# Side-chain recognition between a minibinder and Smc

Target, chromosome partition protein Smc: MKKIINSVNEKLESLILKYKDSIDEANNKIVGELNAQHKRLQNIQNKIQELSIDYRNLEQAILKDKNEAIVPSLKDLKRSCSEKLKLSEEIKKDILFIIENLHKEIRSNNKEFRLFKEKIQTIQNSITDLCKN

Starting binder, 94 residues: MSLVERLAEAVENGAPEEEVERLLEEAEKRSPLEYILGVIAAIEGYLAGDDPRKAVRFLKRQLKRVESHPKKARILRMLLDVLQSSPTSLFRRR

Backbone model:
Amino acid sequence: MKKIINSVNEKLESLILKYKDSIDEANNKIVGELNAQHKRLQNIQNKIQELSIDYRNLEQAILKDKNEAIVPSLKDLKRSCSEKLKLSEEIKKDILFIIENLHKEIRSNNKEFRLFKEKIQTIQNSITDLCKN
Amino acid sequence: MSLVERLAEAVENGAPEEEVERLLEEAEKRSPLEYILGVIAAIEGYLAGDDPRKAVRFLKRQLKRVESHPKKARILRMLLDVLQSSPTSLFRRR
Repeated sequence: MKKIINSVNEKLESLILKYKDSIDEANNKIVGELNAQHKRLQNIQNKIQELSIDYRNLEQAILKDKNEAIVPSLKDLKRSCSEKLKLSEEIKKDILFIIENLHKEIRSNNKEFRLFKEKIQTIQNSITDLCKN
Repeated sequence: MSLVERLAEAVENGAPEEEVERLLEEAEKRSPLEYILGVIAAIEGYLAGDDPRKAVRFLKRQLKRVESHPKKARILRMLLDVLQSSPTSLFRRR
């Protein structure tokens, strides 16, 4: 009686461990992707900072040399810089969205494991109750 | 070799469903707990074979056989819920 209950519970615990290993493997892959996305985020943030400085410098050059022959060329460069800034901000937004979804996926995976474990524990209790009168 | 070990080996070796059923009938004669242990061992064997559909079909068949037995049926329904609500990645080979 007790030996058989222990054997049943050992098999159910083995199932929990197997499922946990599968969840951990999935989460480790997501962590690897998170690291890659954080690298991309740092790179695009640096690019935005550089472009912002370039934009401000072009603004100052246009204001300082208002009557110079080079002002139309400076305005073209300023417009090009503004377009690159807009594009870079869109890329940053996309990266942040990906990061948010990766975190949601980890939380979802952890919730699935908790629910699985709770269901197995309920089964273990029901098996114990099978032996009681 | 225990009845449970014979059953797990039989499933892993691709034994016909008739032989699995015969071993489970033998386990049931010994006790309701040995029947449940046998069912779990068979499910474990089908999952090791990367065939979760066979595990679900097997469990549905066992539910039909024990439907008049409330305690066994309840346990088997909970096992079925676990198998059907779990992601397929649980049952994949590594």

The site joins helical stretches near the two ends of the target sequence. It offers hydrophobic residues such as V8, L12, F116, I123 and I127, along with the charged K11 and K119. The starting binder engages it mainly through helices 3 and 5. All structures and outcomes here are predicted, and none rests on measurement.

## Round 1. E44Q

E44Q, in helix 3, scores level with the starting design and is not kept. Glutamate's salt bridge to target K11 gives way to packing and a hydrogen bond with that lysine's backbone, suggesting that the charge is replaceable.

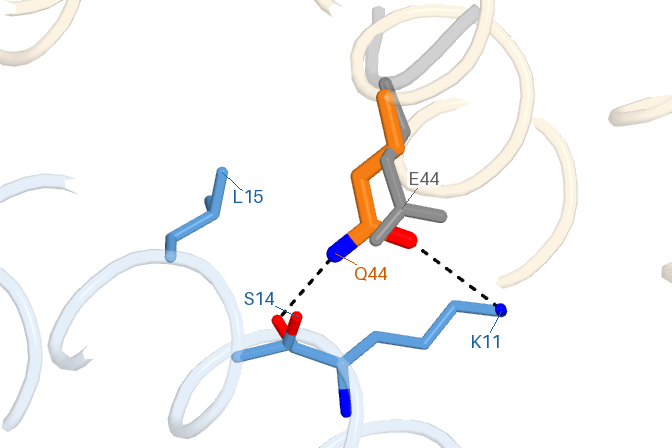
E44Q, with the old side chain gray, the new one orange, and target K11, S14 and L15 blue. Only one of the repeated predictions is pictured each time, with dashes for its possible hydrogen bonds; the text counts only contacts that most of the models share.

## Round 2. V82A

V82A, in helix 5, is predicted to improve binding and becomes the running best. Alanine retains valine's contacts with target F116 and K119 but loses I120. Among other shifts, binder S86 reaches target Y19 and binder R74 forms a salt bridge with target D129. The smaller side chain may let the helix settle more favorably.

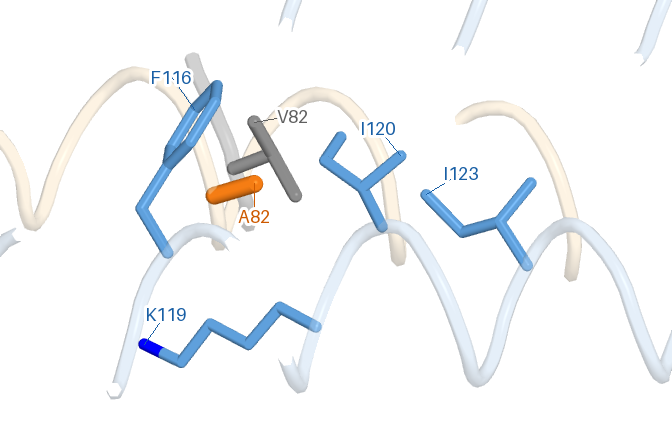
V82A beside target F116, K119, I120 and I123.

## Round 3. A41S

A41S, in helix 3, leaves predicted binding about the same and is dropped. Both side chains only graze target K11, so the added hydroxyl apparently finds little use.

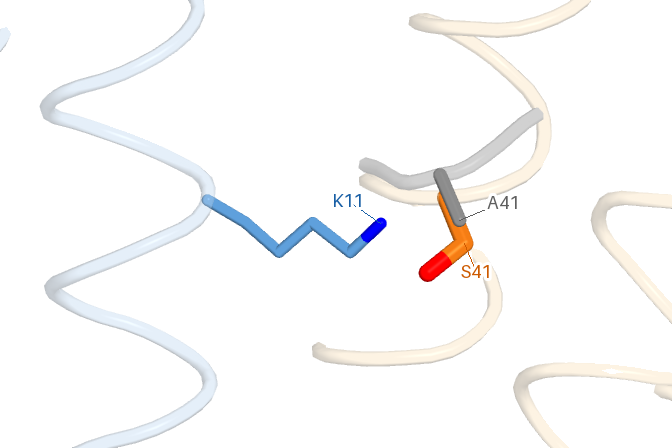
A41S beside target K11.

## Round 4. E44Y+M78T

E44Y+M78T scores above the running best and is carried forward. Tyrosine exchanges glutamate's salt bridge to target K11 and hydrogen bond to S14 for packing against K11 and L15. An aromatic ring plausibly suits leucine and the hydrocarbon stem of lysine. In helix 5, threonine keeps methionine's contact with target I123 and trades T122 for K119. Neither substitution can be credited alone.

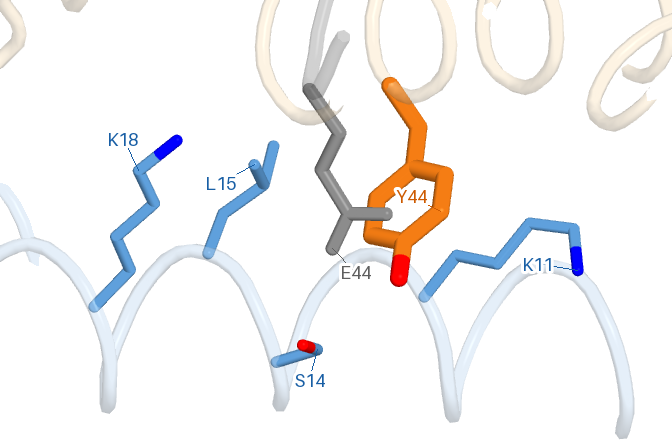
E44Y beside target K11, S14, L15 and K18.

## Round 5. A48E

With A48E, in helix 3, the design scores about even, so the running best stands. Alanine hardly reaches target K18, whereas glutamate forms a salt bridge with it. The cost of stripping water from the charges may offset their attraction.

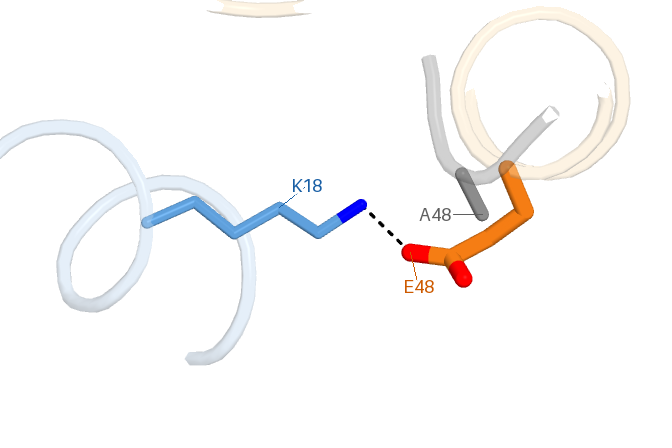
A48E beside target K18.

## Round 6. E5Y+Y44D

E5Y+Y44D is predicted to impair binding and is discarded. In helix 1, position 5 loses its hydrogen bond to target S7 and rests against I4 instead. Aspartate at 44 restores a salt bridge to target K11 but gives up L15. That lost packing may matter, though either substitution could be responsible.

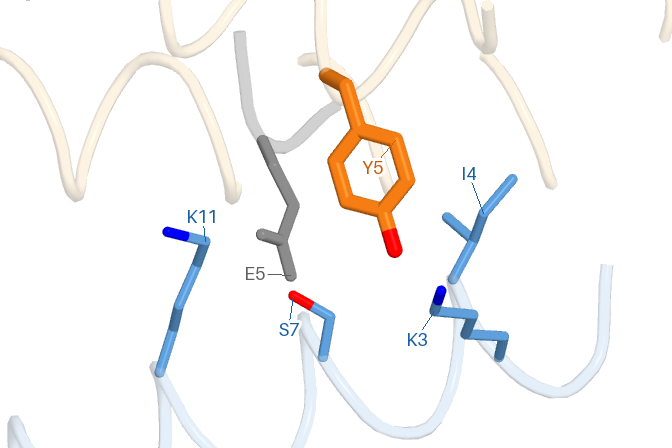
E5Y beside target K3, I4, S7 and K11.

## Round 7. E5D

E5D scores level with the running best and is not retained. The shorter acid preserves the hydrogen bond to target S7 and adds a salt bridge to K11. Again, an extra charge pair brings no evident gain.

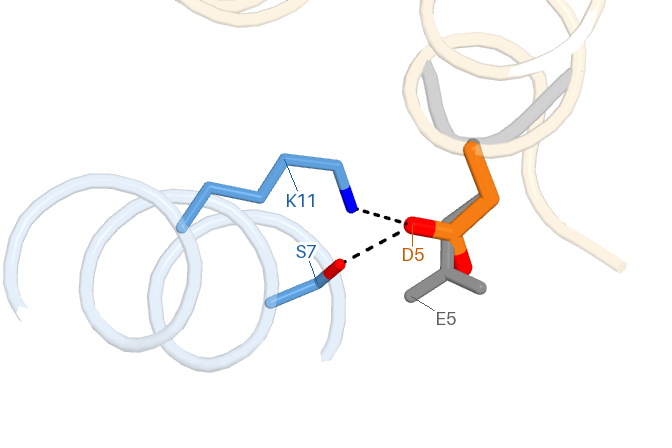
E5D beside target S7 and K11.

## Round 8. A8I+L79A

A8I+L79A scores far below the running best and is dropped. Position 8, in helix 1, contacts target K11 before and after. In helix 5, leucine lies against target I123, which alanine scarcely reaches. A hydrophobic gap is a plausible cause, but binder E5 also loses target S7, and the bulkier isoleucine may contribute.

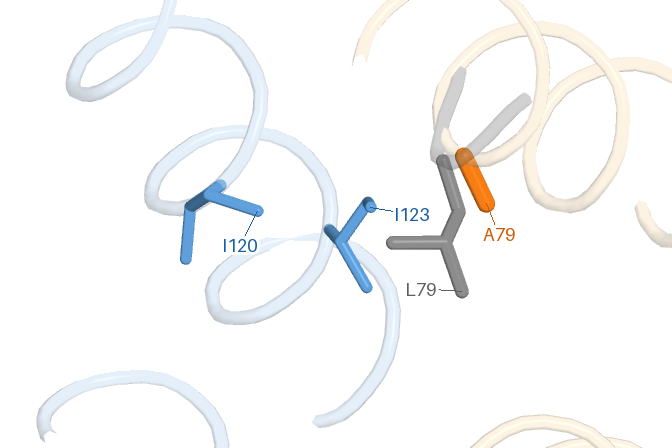
L79A beside target I120 and I123.

## Round 9. I40F+I75H

I40F+I75H is predicted to impair binding severely and is rejected. Beforehand, I40 in binder helix 3 contacts target V8, L12 and I127, while I75 in binder helix 5 meets target S126 and L130. The variant cannot be placed reliably, so its contacts are unknown. Extra bulk at 40 or polarity at 75 could disturb this largely nonpolar patch.

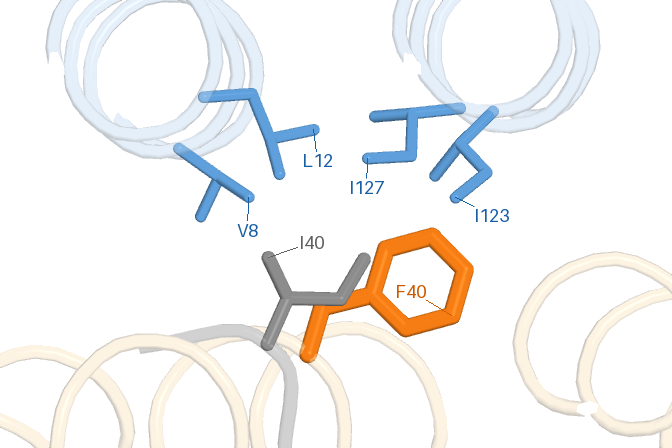
I40F with target V8, L12, I123 and I127.

## Round 10. L7A+L90V

L7A+L90V scores above the running best and replaces it. Position 7, in helix 1, has no persistent target contact in either form. Loop position 90 moves from target Y19 to S22, and binder Y44 gains a hydrogen bond to target S14. The binder may seat differently, but the contacts do not reveal which substitution helps.

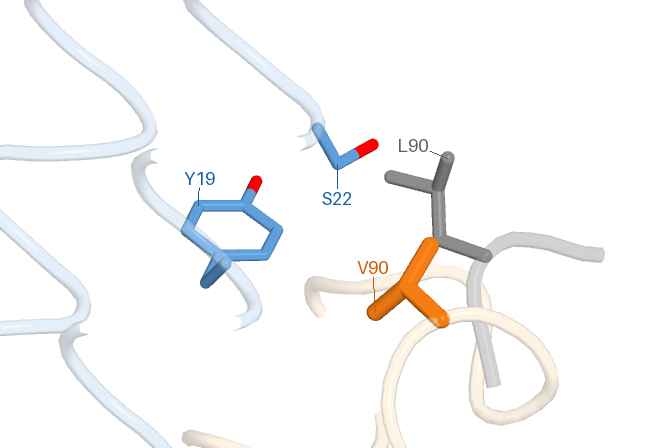
L90V beside target Y19 and S22, with the old binder overlaid on the new pose.

## Round 11. L37F+D81S

L37F+D81S scores below the running best and is set aside. In helix 3, phenylalanine keeps leucine's contacts with target I5, V8 and I127 and adds M1, I4 and C131. In helix 5, serine hydrogen-bonds to target K119, which aspartate only brushes. These gains do not explain the decline, although the ring might displace its neighbors: binder E34 loses target M1.

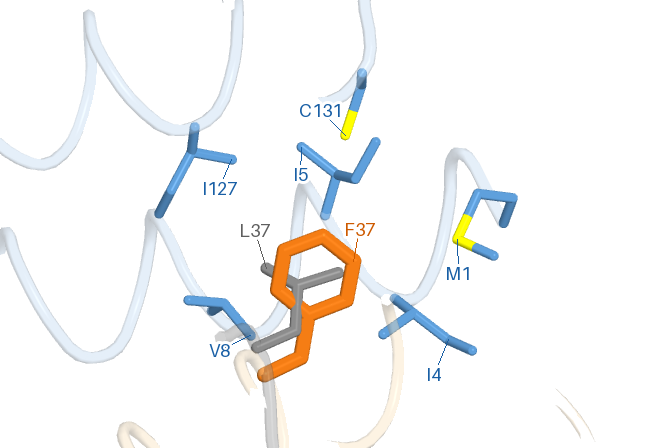
L37F beside target M1, I4, I5, V8, I127 and C131.

## Round 12. L33W+L79V

L33W+L79V is predicted to impair binding greatly and is not kept. In the running best, L33 of helix 3 touches target M1, L130 and C131, and binder L79 meets target I123. No dependable arrangement emerges for the variant. Tryptophan may crowd its site, or the shorter valine may leave a gap.

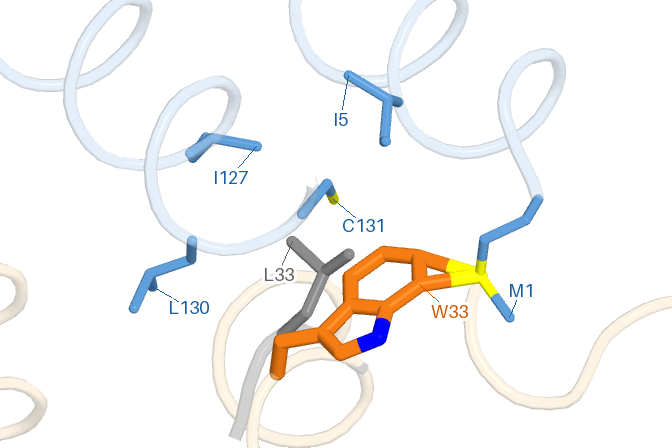
L33W with target M1, I5, I127, L130 and C131.

## Round 13. L33F+L47G

With L33F+L47G, the design scores far below the running best, which stands. Phenylalanine adds target I5 and I127 to leucine's contacts, while glycine at 47 removes packing against target L15. Glycine may also destabilize helix 3, though crowding at 33 cannot be excluded.

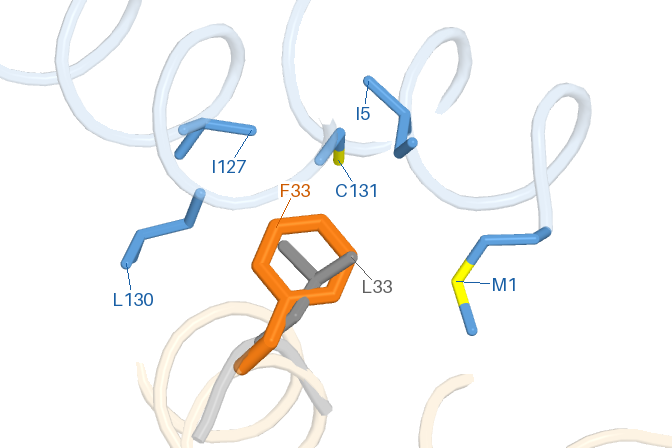
L33F beside target M1, I5, I127, L130 and C131.

## Round 14. Y44F+L79I

Y44F+L79I is predicted to impair binding and is dropped. Phenylalanine retains target K11 and L15 and gains L12, but lacks the hydroxyl that bonds to S14. Isoleucine, like leucine, contacts target I123, although it branches nearer the backbone. Either the missing hydrogen bond or the altered shape could account for the loss.

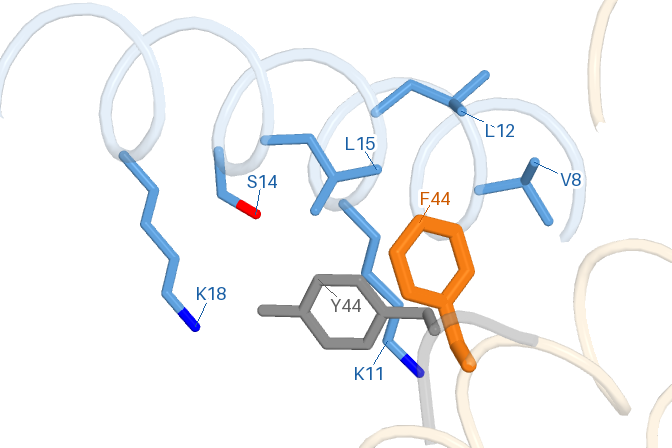
Y44F beside target V8, K11, L12, S14, L15 and K18.

## Round 15. I40F+R93W

I40F+R93W scores below the running best and is discarded. Position 40 keeps target V8 but exchanges L12 for I123 and I127. At loop position 93, tryptophan reaches target L15 and K18, where arginine has no lasting contact. Meanwhile, binder F91 loses its packing against target Y19 and its backbone hydrogen bond to K18. Either new ring may disrupt the existing fit.

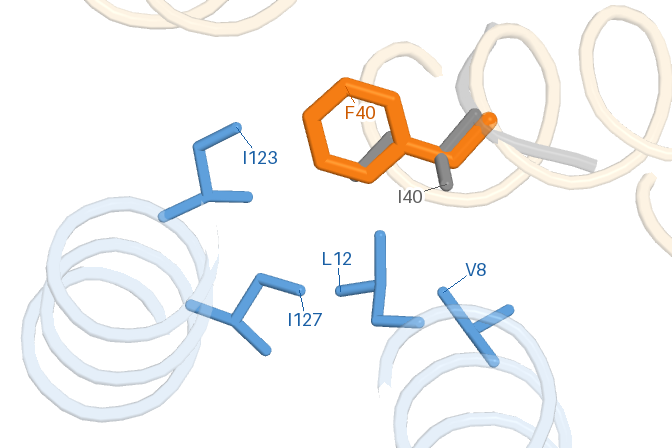
I40F beside target V8, L12, I123 and I127.

## Round 16. I40V+G49E

Predicted binding is essentially unchanged by I40V+G49E, and the pair is not adopted. Valine preserves isoleucine's contacts with target V8 and L12, so a slightly smaller aliphatic residue seems tolerated. Loop position 49 makes no consistent target contact either way.

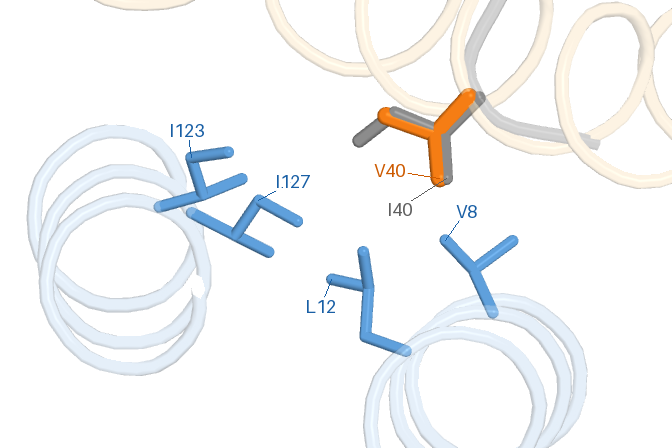
I40V beside target V8, L12, I123 and I127.

## Round 17. Q84E

Q84E, in helix 5, scores on a par with the running best and is left out. Neither side chain steadily engages the target, which probably explains why the added charge matters little.

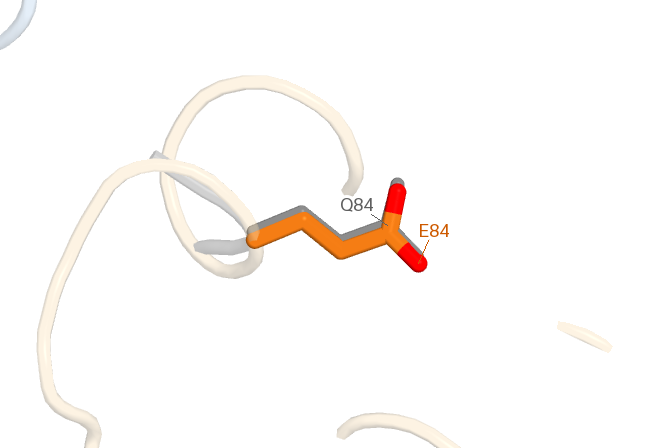
Q84E, with no target residue near enough to draw.

## The resulting design and what the site favors

The overall best carries L7A+E44Y+M78T+V82A+L90V. It scores far above the starting design, and its interface is predicted with confidence.

Final sequence: MSLVERAAEAVENGAPEEEVERLLEEAEKRSPLEYILGVIAAIYGYLAGDDPRKAVRFLKRQLKRVESHPKKARILRTLLDALQSSPTSVFRRR

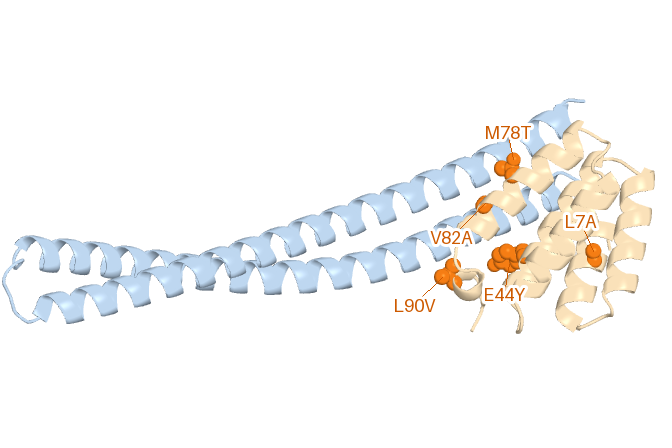
The final complex, with the target pale blue, the binder pale orange and the substituted side chains as orange spheres.

The predictions favor an aliphatic core. Binder L33, I36, L37 and I40 cover the patch around target V8, L12, I127 and L130, while binder L47, I75 and L79 meet target L15, L130 and I123, respectively. Tyrosine is favored at binder position 44, where it combines packing against target K11 and L15 with a hydrogen bond to S14.

Alanine is preferred to valine at binder position 82, facing target F116 and K119, and this is the only gain isolated to one substitution. Binder Y44, T78, A7 and V90 are supported as members of pairs. In the loop, binder F91 supplies aromatic packing against target L15, Y19 and F116.

The predictions disfavor designs with aromatic residues at binder positions 33, 37 or 40, glycine at 47, histidine at 75, or alanine, valine or isoleucine at 79, although all this evidence comes from paired substitutions. Added salt bridges to target K11 or K18 bring no clear predicted benefit. This site appears to reward side chains that fit its shape more than those that simply add contacts.